Mutating a nanobody against a DsrE family protein

The starting design is a 121-residue nanobody modelled against a DsrE family protein.

Target: MAKKAFIALTSGPDNPEKVIGAFIMANAAFAMDYEVTMWLQSGGVFTAVKGMFERITYKDYDPLEIYVKNFIEQGGKFYLCVCASKARNITEKDLVSNAQIVGAGRAMLDISESDLVMFY

Starting design: QVQLVESGGGLVQAGGSLRLSCTASGYSIRHLTLAWYRQAPGKERELVAAITSDGSTNYADSVKGRFTISRDNTKNTVSLQMDSLKPEDTAVYYCNANYKFKYTGRTLNFWGQGTQVTVSS

Predicted starting complex, target first:
């Protein structure tokens, strides 16, 4: 039976340590054979935008770019808040693979089906 | 999907040169450690050369001074210049890209399909 982890990320370039911390936990969840969905809200939507996530780094931490690429390789799903995306003029064409723009209904469905829920 | 595709292998006379190239698709190599490994029939796969993301290189003793590894992050490629080739360099050469995460113990480890290098006497 597949185990599911849901990680909400609300920080972006304004708080790179928190962003990378969320992906550290996503990477740990993959190591424990969880399926991982990351829900991106507020500035967090930038972590799935081509050209933006490559620039997010923090001190001696692994750069966000390699975490995002690994997340995709591991079959992770990015769900971007529709309101946050609209506010930032982000459309589907701007996104990495395995990413889509969705409403809160999808987020709540995924939360209700998840074994682990984390908020950043 | 991530793919590593080798090219440049073939048949060459001893003392000759070959340049192997490996192009990655579906993944940027700029943070990865890149390497060439080789495996001769009946032998274990061995490291030939590696190059880190900051450009530091490491070579097997058997190839030092003859082989040069290089990377081009803008073309997403790693190359191996092989000079003064010897029959004992005959093997299948594999491109490798890897990364070790600091905090989770996880690694990325990508391999190419290999390219044959044959050095005749």
């Amino acid at each position: 039976m597949a185990k599911k982890a849901f990680i909400a990320l609300t920080s972006g370039p304004d708080n790179p340590e928190k962003v990378i911390g969320a992906f550290i936990m996503a990477n740990a969840a993959f190591a424990m054979d969880y399926e991982v969905t990351m829900w991106l809200q507020s500035g967090g939507v930038f972590t799935a935008v081509k050209g933006m996530f490559e620039r997010i780094t923090y001190k001696d931490y692994d750069p966000l770019e390699i975490y995002v690429k690994n997340f995709i390789e591991q079959g992770g799903k990015f769900y971007l808040c529709v309101c946050a995306s609209k506010a930032r003029n982000i459309t589907e064409k701007d996104l990495v693979s395995n990413a889509q723009i969705v409403g809160a209904g999808r987020a709540m469905l995924d939360i209700s089906e998840s074994d682990l829920v984390m908020f950043y | 999907q991530v793919q590593l595709v080798e090219s440049g292998g073939g048949l060459v006379q001893a003392g000759g040169s070959l340049r192997l190239s490996c192009t990655a698709s579906g993944y940027s190599i700029r943070h990865l450690t890149l390497a060439w490994y080789r495996q001769a029939p009946g032998k274990e796969r061995e490291l030939v050369a590696a190059i880190t993301s900051d450009g530091s290189t490491n070579y097997a003793d058997s190839v030092k001074g003859r082989f040069t590894i290089s990377r081009d992050n803008t073309k997403n490629t790693v190359s191996l210049q092989m000079d003064s080739l010897k029959p004992e360099d005959t093997a299948v050469y594999y491109c490798n890209a890897n990364y070790k995460f600091k905090y989770t113990g996880r690694t990325l480890n990508f391999w190419g399909q290999g390219t044959q290098v044959t050095v005749s006497s």

Every structure and binding outcome here is computed, not measured. Numbering is sequential along each chain, without an antibody scheme.

The binder sits on a mostly helical surface. In CDR1, Y27 lies against target K69, while R30 and H31 engage target E65. In CDR3, Y99, F101 and K102 gather around target D62, with the two rings covering target I66. Binder Y103 meets target I24 and Y61, and binder T104 and R106 hydrogen-bond to target N27.

T104V versus the starting design: the predicted advantage goes to the variant. Threonine's hydrogen bond to target N27 disappears, and the similarly sized valine rests against target I24, N27 and Y67. This partly hydrophobic patch seems to prefer a methyl to a hydroxyl. Binder R106 also moves its hydrogen bond from target N27 to N70. This becomes the working design.

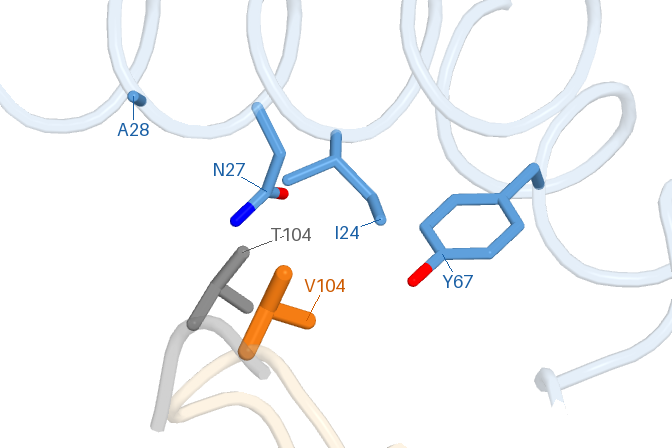
T104V beside target I24, N27 and Y67, with the old side chain gray, the new one orange and target residues blue. Only one of the repeated predictions is pictured each time, with dashes for its possible hydrogen bonds; the discussion ignores those that don't recur across predictions.

Compared with the working design, the binder carrying Y103E shows a large loss of predicted affinity. Tyrosine lay against target Y61, and the variant cannot be placed reliably. In this setting, losing the ring and adding charge near target D60 and D62 may go uncompensated. The mutation is dropped.

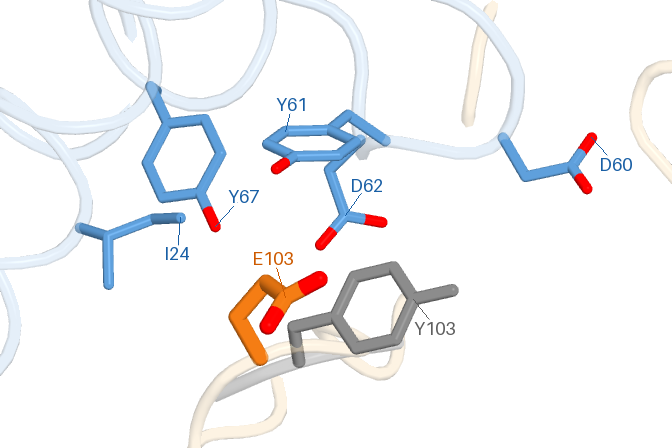
Y103E with target D60, Y61 and D62.

The modelled interface after V104I/R106G is plausibly much less stable. Glycine removes the side chain that reached target N70 and Q74, while isoleucine adds bulk at the target's I24 patch. No dependable complex emerges, and the two effects cannot be separated. Neither mutation is kept.

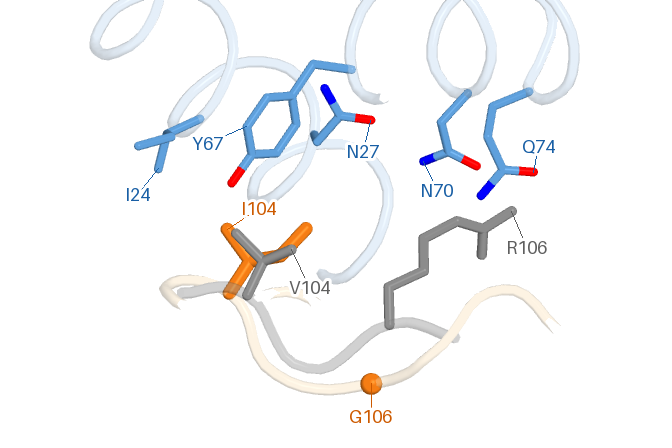
V104I/R106G with target I24, N27, N70 and Q74.

The predicted binding verdict on Y27A/S28M/Y103K: worsened. Alanine still touches target K69, position 28 stays peripheral, and lysine keeps target Y61 while adding I24 and a backbone hydrogen bond to D62. These contacts do not explain the decline, and the working design stands.

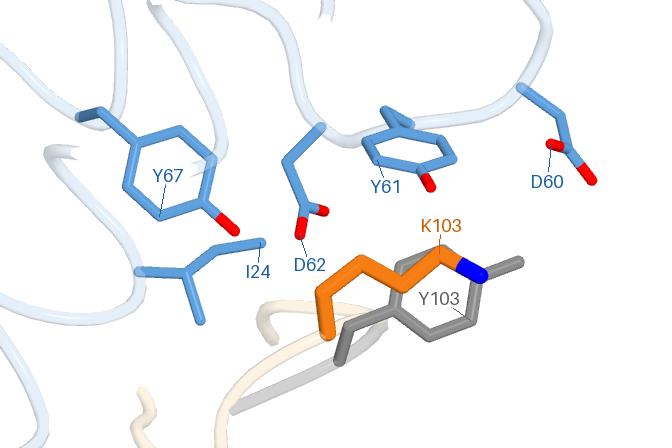
Y103K with target I24, Y61 and D62.

The sequence containing F101I is predicted to bind more loosely. Phenylalanine spans target D62, I66, Y67 and N70, whereas isoleucine no longer reaches D62. A broad, flat ring probably fills this site better than a short branched chain, so F101 stays.

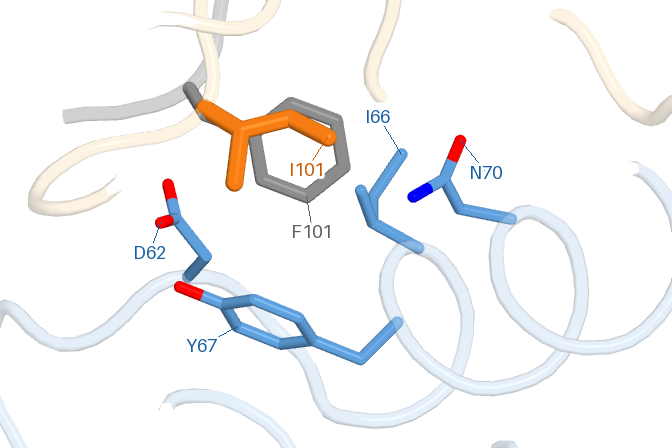
F101I among target D62, I66, Y67 and N70.

Introduced into this binder, Y27F/L108I is a setback for predicted binding. The ring at 27 loses its hydroxyl but remains on target K69, and isoleucine settles against target I66, which leucine only grazed. No lost contact accounts for the result. The pair is discarded.

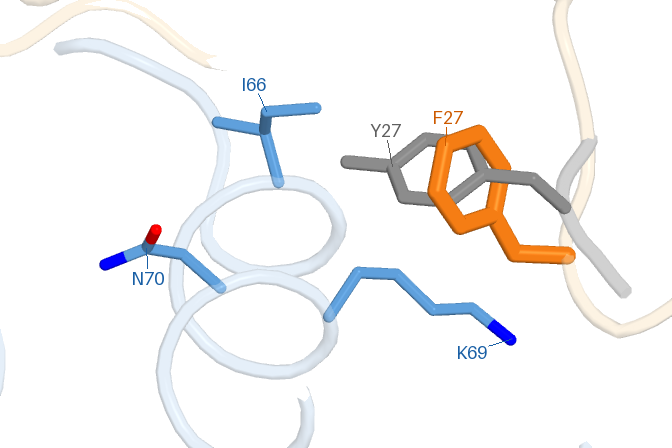
Y27F near target I66, K69 and N70.

F101R/K102W versus the working design: a large predicted advantage to the working design, which is retained. The variant has no trustworthy placement. Arginine puts charge where a ring covered target I66 and Y67, and tryptophan replaces the lysine that hydrogen-bonded to the backbone of target D60. Either could be costly.

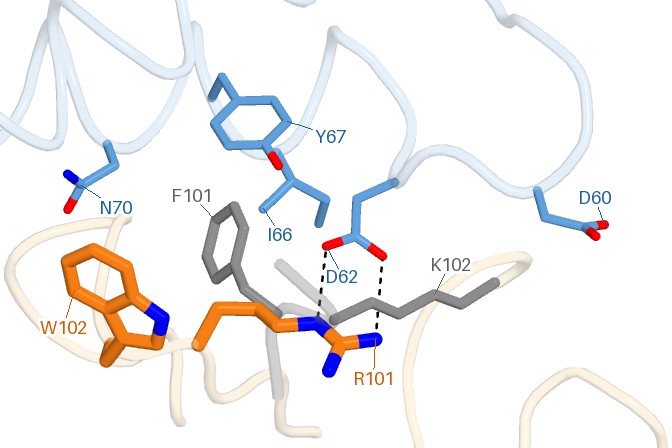
F101R/K102W with target D60, D62, I66 and Y67.

Relative to the working design, the binder carrying Y27D/Y99K shows a steep fall in computed affinity, and its position on the target is uncertain. Charges that look complementary to target K69 and D62 apparently cannot replace the tyrosines, one resting on K69 and the other bonding to D62 while covering I66. Both tyrosines stay.

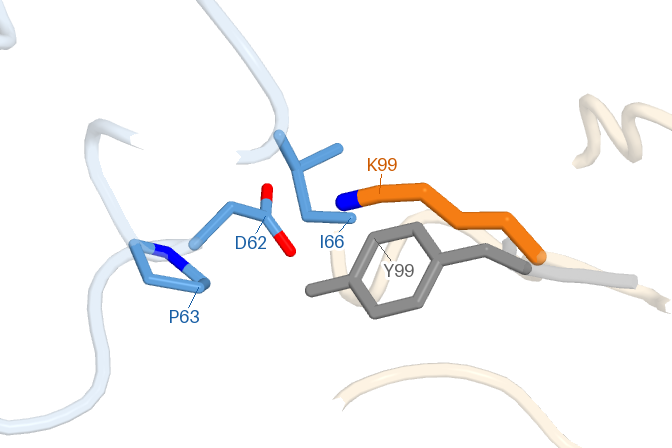
Y99K, with the variant laid onto the earlier design's pose, near target D62, P63 and I66.

After R106K, the modelled interface is plausibly as stable as before. Lysine still leans on target N70 but gives up the hydrogen bond there and the contact with target Q74, suggesting that these contribute little. The working design keeps arginine.

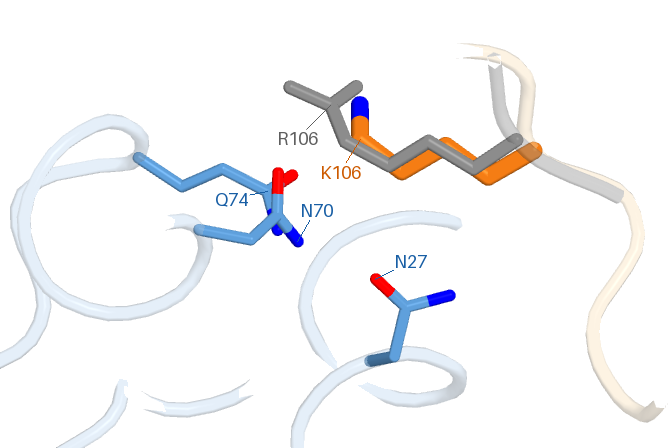
R106K beside target N27, N70 and Q74.

For L32M/V104T, the computed verdict is weaker binding. Methionine, like leucine, only skims target I66. Threonine keeps target I24 and N27 but loses Y67, consistent with the earlier preference for valine, although L32M may contribute. Neither is adopted.

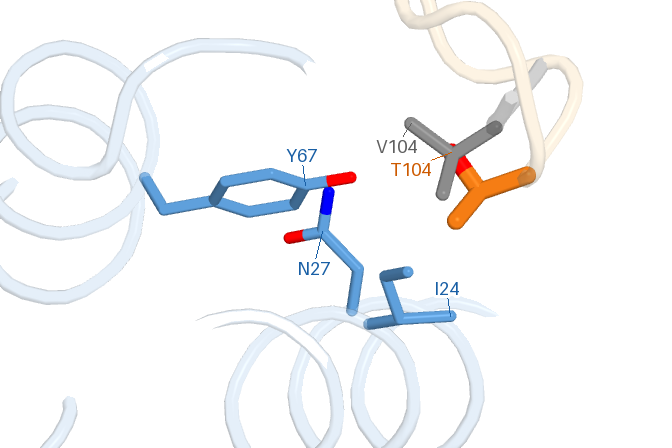
V104T with target I24, N27 and Y67.

The sequence containing G26F/H31Y/Y103E is expected to bind more tightly and becomes the working design. Where glycine hardly met the target, F26 lies against target K69 and I72 and makes a backbone hydrogen bond to K69. Neighbouring binder Y27 gains hydrogen bonds to target E73 and the N70 backbone. Binder Y31 stays on target P63 and E65 but loses histidine's hydrogen bond and I66 contact, while position 103 shifts from target Y61 to I24. Since Y103E alone was harmful, the CDR1 changes plausibly offset or accommodate it.

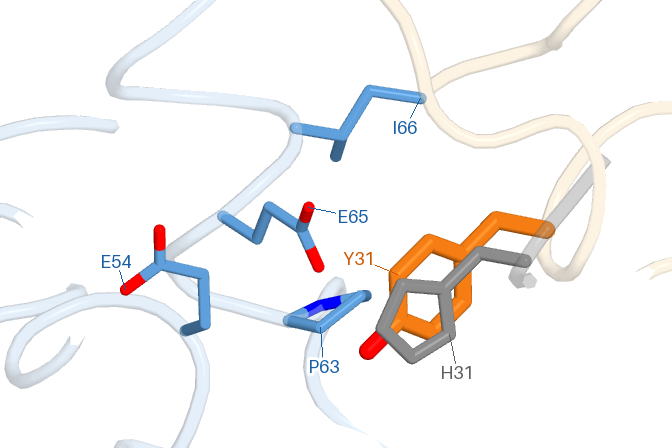
H31Y near target P63, E65 and I66.

E103D is a neutral change for predicted binding. Both acids touch target I24, and the shorter aspartate sits near the like charge of target D62 without evident net cost. Glutamate is retained.

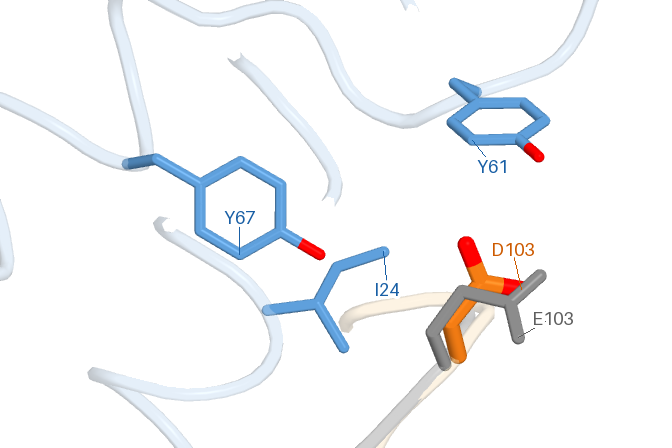
E103D with target I24, Y61 and Y67.

S28N/V104I versus the working design: the prediction favors the variant, and both mutations carry forward. Position 28 remains at the fringe of target E65 and K69. Valine at this stage touches only target N27, whereas isoleucine also reaches I24 and Y67. Fuller hydrophobic packing is a likely explanation, though V104I is not tested alone. Binder Y31 also gains a hydrogen bond to target E65.

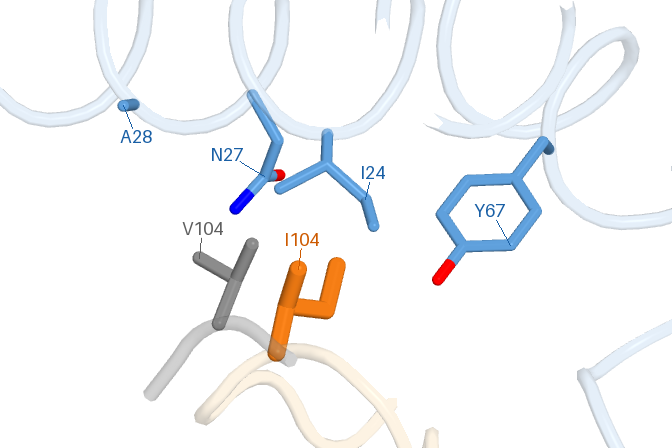
V104I beside target I24, N27 and Y67.

Against the working design, the binder carrying R106P/L108F shows a large drop in predicted affinity and yields no reliable complex. Arginine had bonded to target N70, and leucine rested on target I66. Proline may distort CDR3, or the larger ring may crowd the interface. Both are dropped.

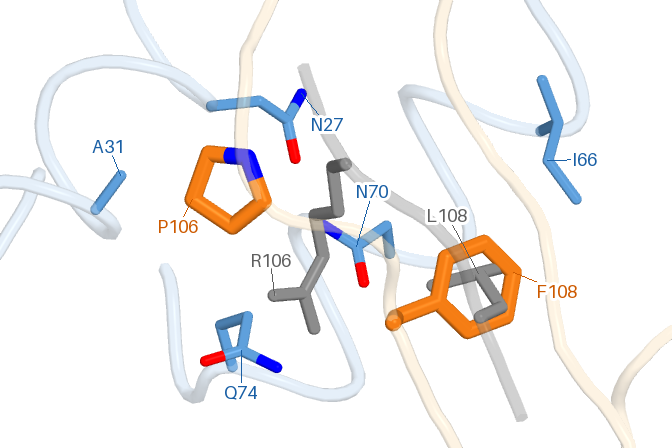
R106P/L108F with target I66, N70 and Q74.

The computed interface after Y99F/F101M is plausibly less stable. Binder F99 still covers target D62 and I66 but lacks the hydroxyl that bonded to D62. Methionine keeps target Y67 while losing D62, I66 and N70. Either change could explain the result, and the original rings stay.

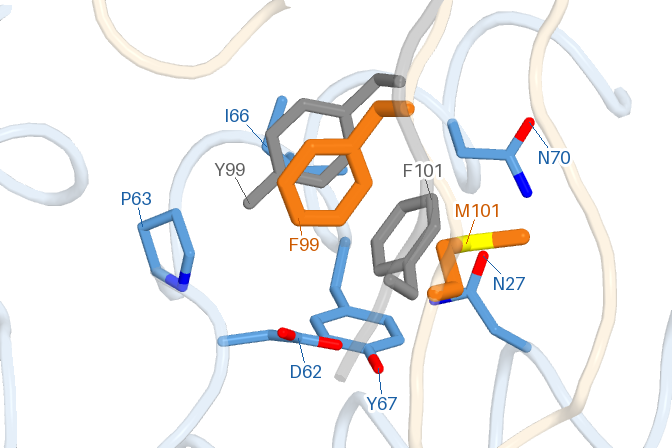
Y99F/F101M among target D62, I66, Y67 and N70.

The predicted binding verdict on F26G: greatly worsened. Glycine loses the packing against target K69 and I72 and the backbone hydrogen bond, and binder Y27 lets go of target E73. This reversion isolates F26 as an important residue, probably both for its own contacts and for positioning CDR1. F26 stays.

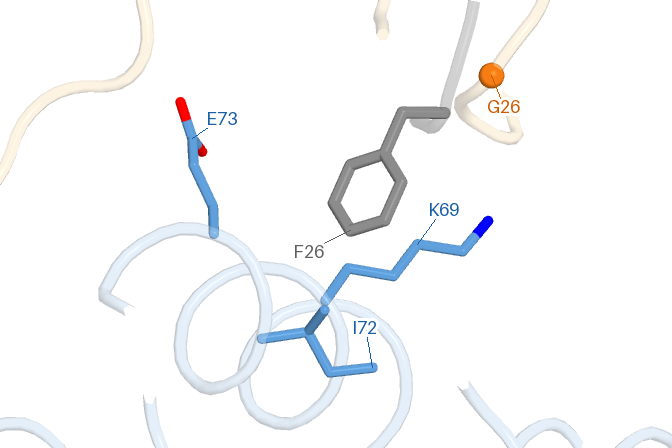
F26G beside target K69, I72 and E73.

The sequence containing L32F/T52D is modelled to bind more tightly and becomes the working design. Phenylalanine sits against target I66, which leucine scarcely reached, while position 52 in CDR2 has no consistent target contact before or after. Better burial of I66 is the simplest inference, but an indirect effect of T52D remains possible.

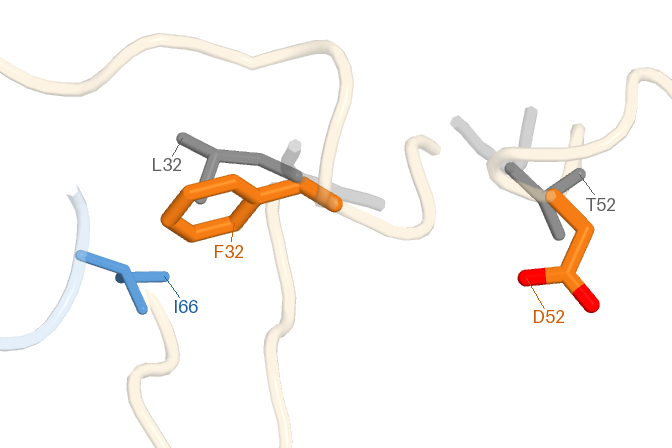
L32F/T52D with target I66.

Introduced together, F101T/E103R is a setback for computed binding. Arginine forms a salt bridge with target D60 but loses glutamate's hydrogen bond to target Y67. Threonine only brushes target D62 and I66, giving up the ring's broad coverage. That loss plausibly dominates, in line with F101I, and neither mutation is kept.

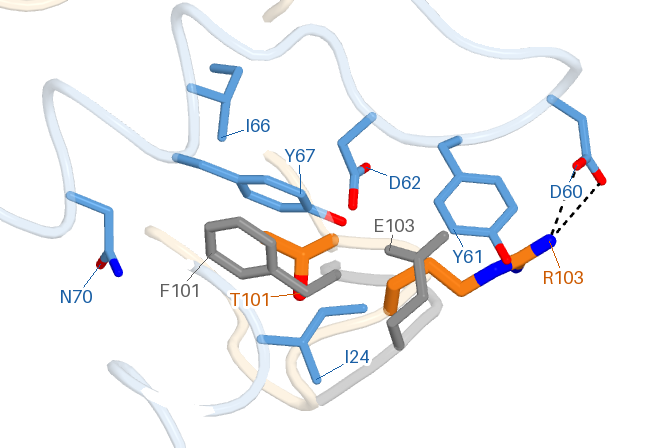
F101T/E103R with target D60, D62, I66 and Y67.

The best design carries G26F/S28N/H31Y/L32F/T52D/Y103E/T104I. It is predicted to bind far better than the start, with a confidently modelled interface.

Final design: QVQLVESGGGLVQAGGSLRLSCTASFYNIRYFTLAWYRQAPGKERELVAAIDSDGSTNYADSVKGRFTISRDNTKNTVSLQMDSLKPEDTAVYYCNANYKFKEIGRTLNFWGQGTQVTVSS

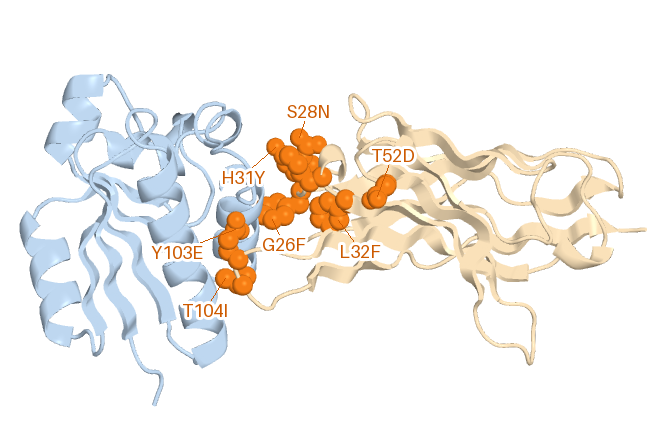
The whole final complex, with the target pale blue, the binder pale orange and side chains that differ from the start as orange spheres.

The predictions favor aromatic coverage of the target helix from E65 to E73. The clearest evidence is for binder F26 on target K69 and I72, and binder F101 across target D62, I66, Y67 and N70. Combined mutations also support binder Y27 bonding to target E73, Y31 on target P63 and E65, F32 on target I66, and Y99 offering its hydroxyl to target D62. Binder K102 holds the target's D60 to D62 loop, and position 104 favors a branched hydrophobic side chain facing target Y67.

Binder position 106 accepts arginine or lysine. Position 103 depends on context: glutamate is harmful alone, yet either acid is accommodated alongside the altered CDR1. The predictions disfavor removing the rings at 26 and 101 and, less conclusively, placing charge at 27, 99 or 101, or glycine or proline at 106. Pairing charges with this target appears a poor trade when it costs a well-seated ring.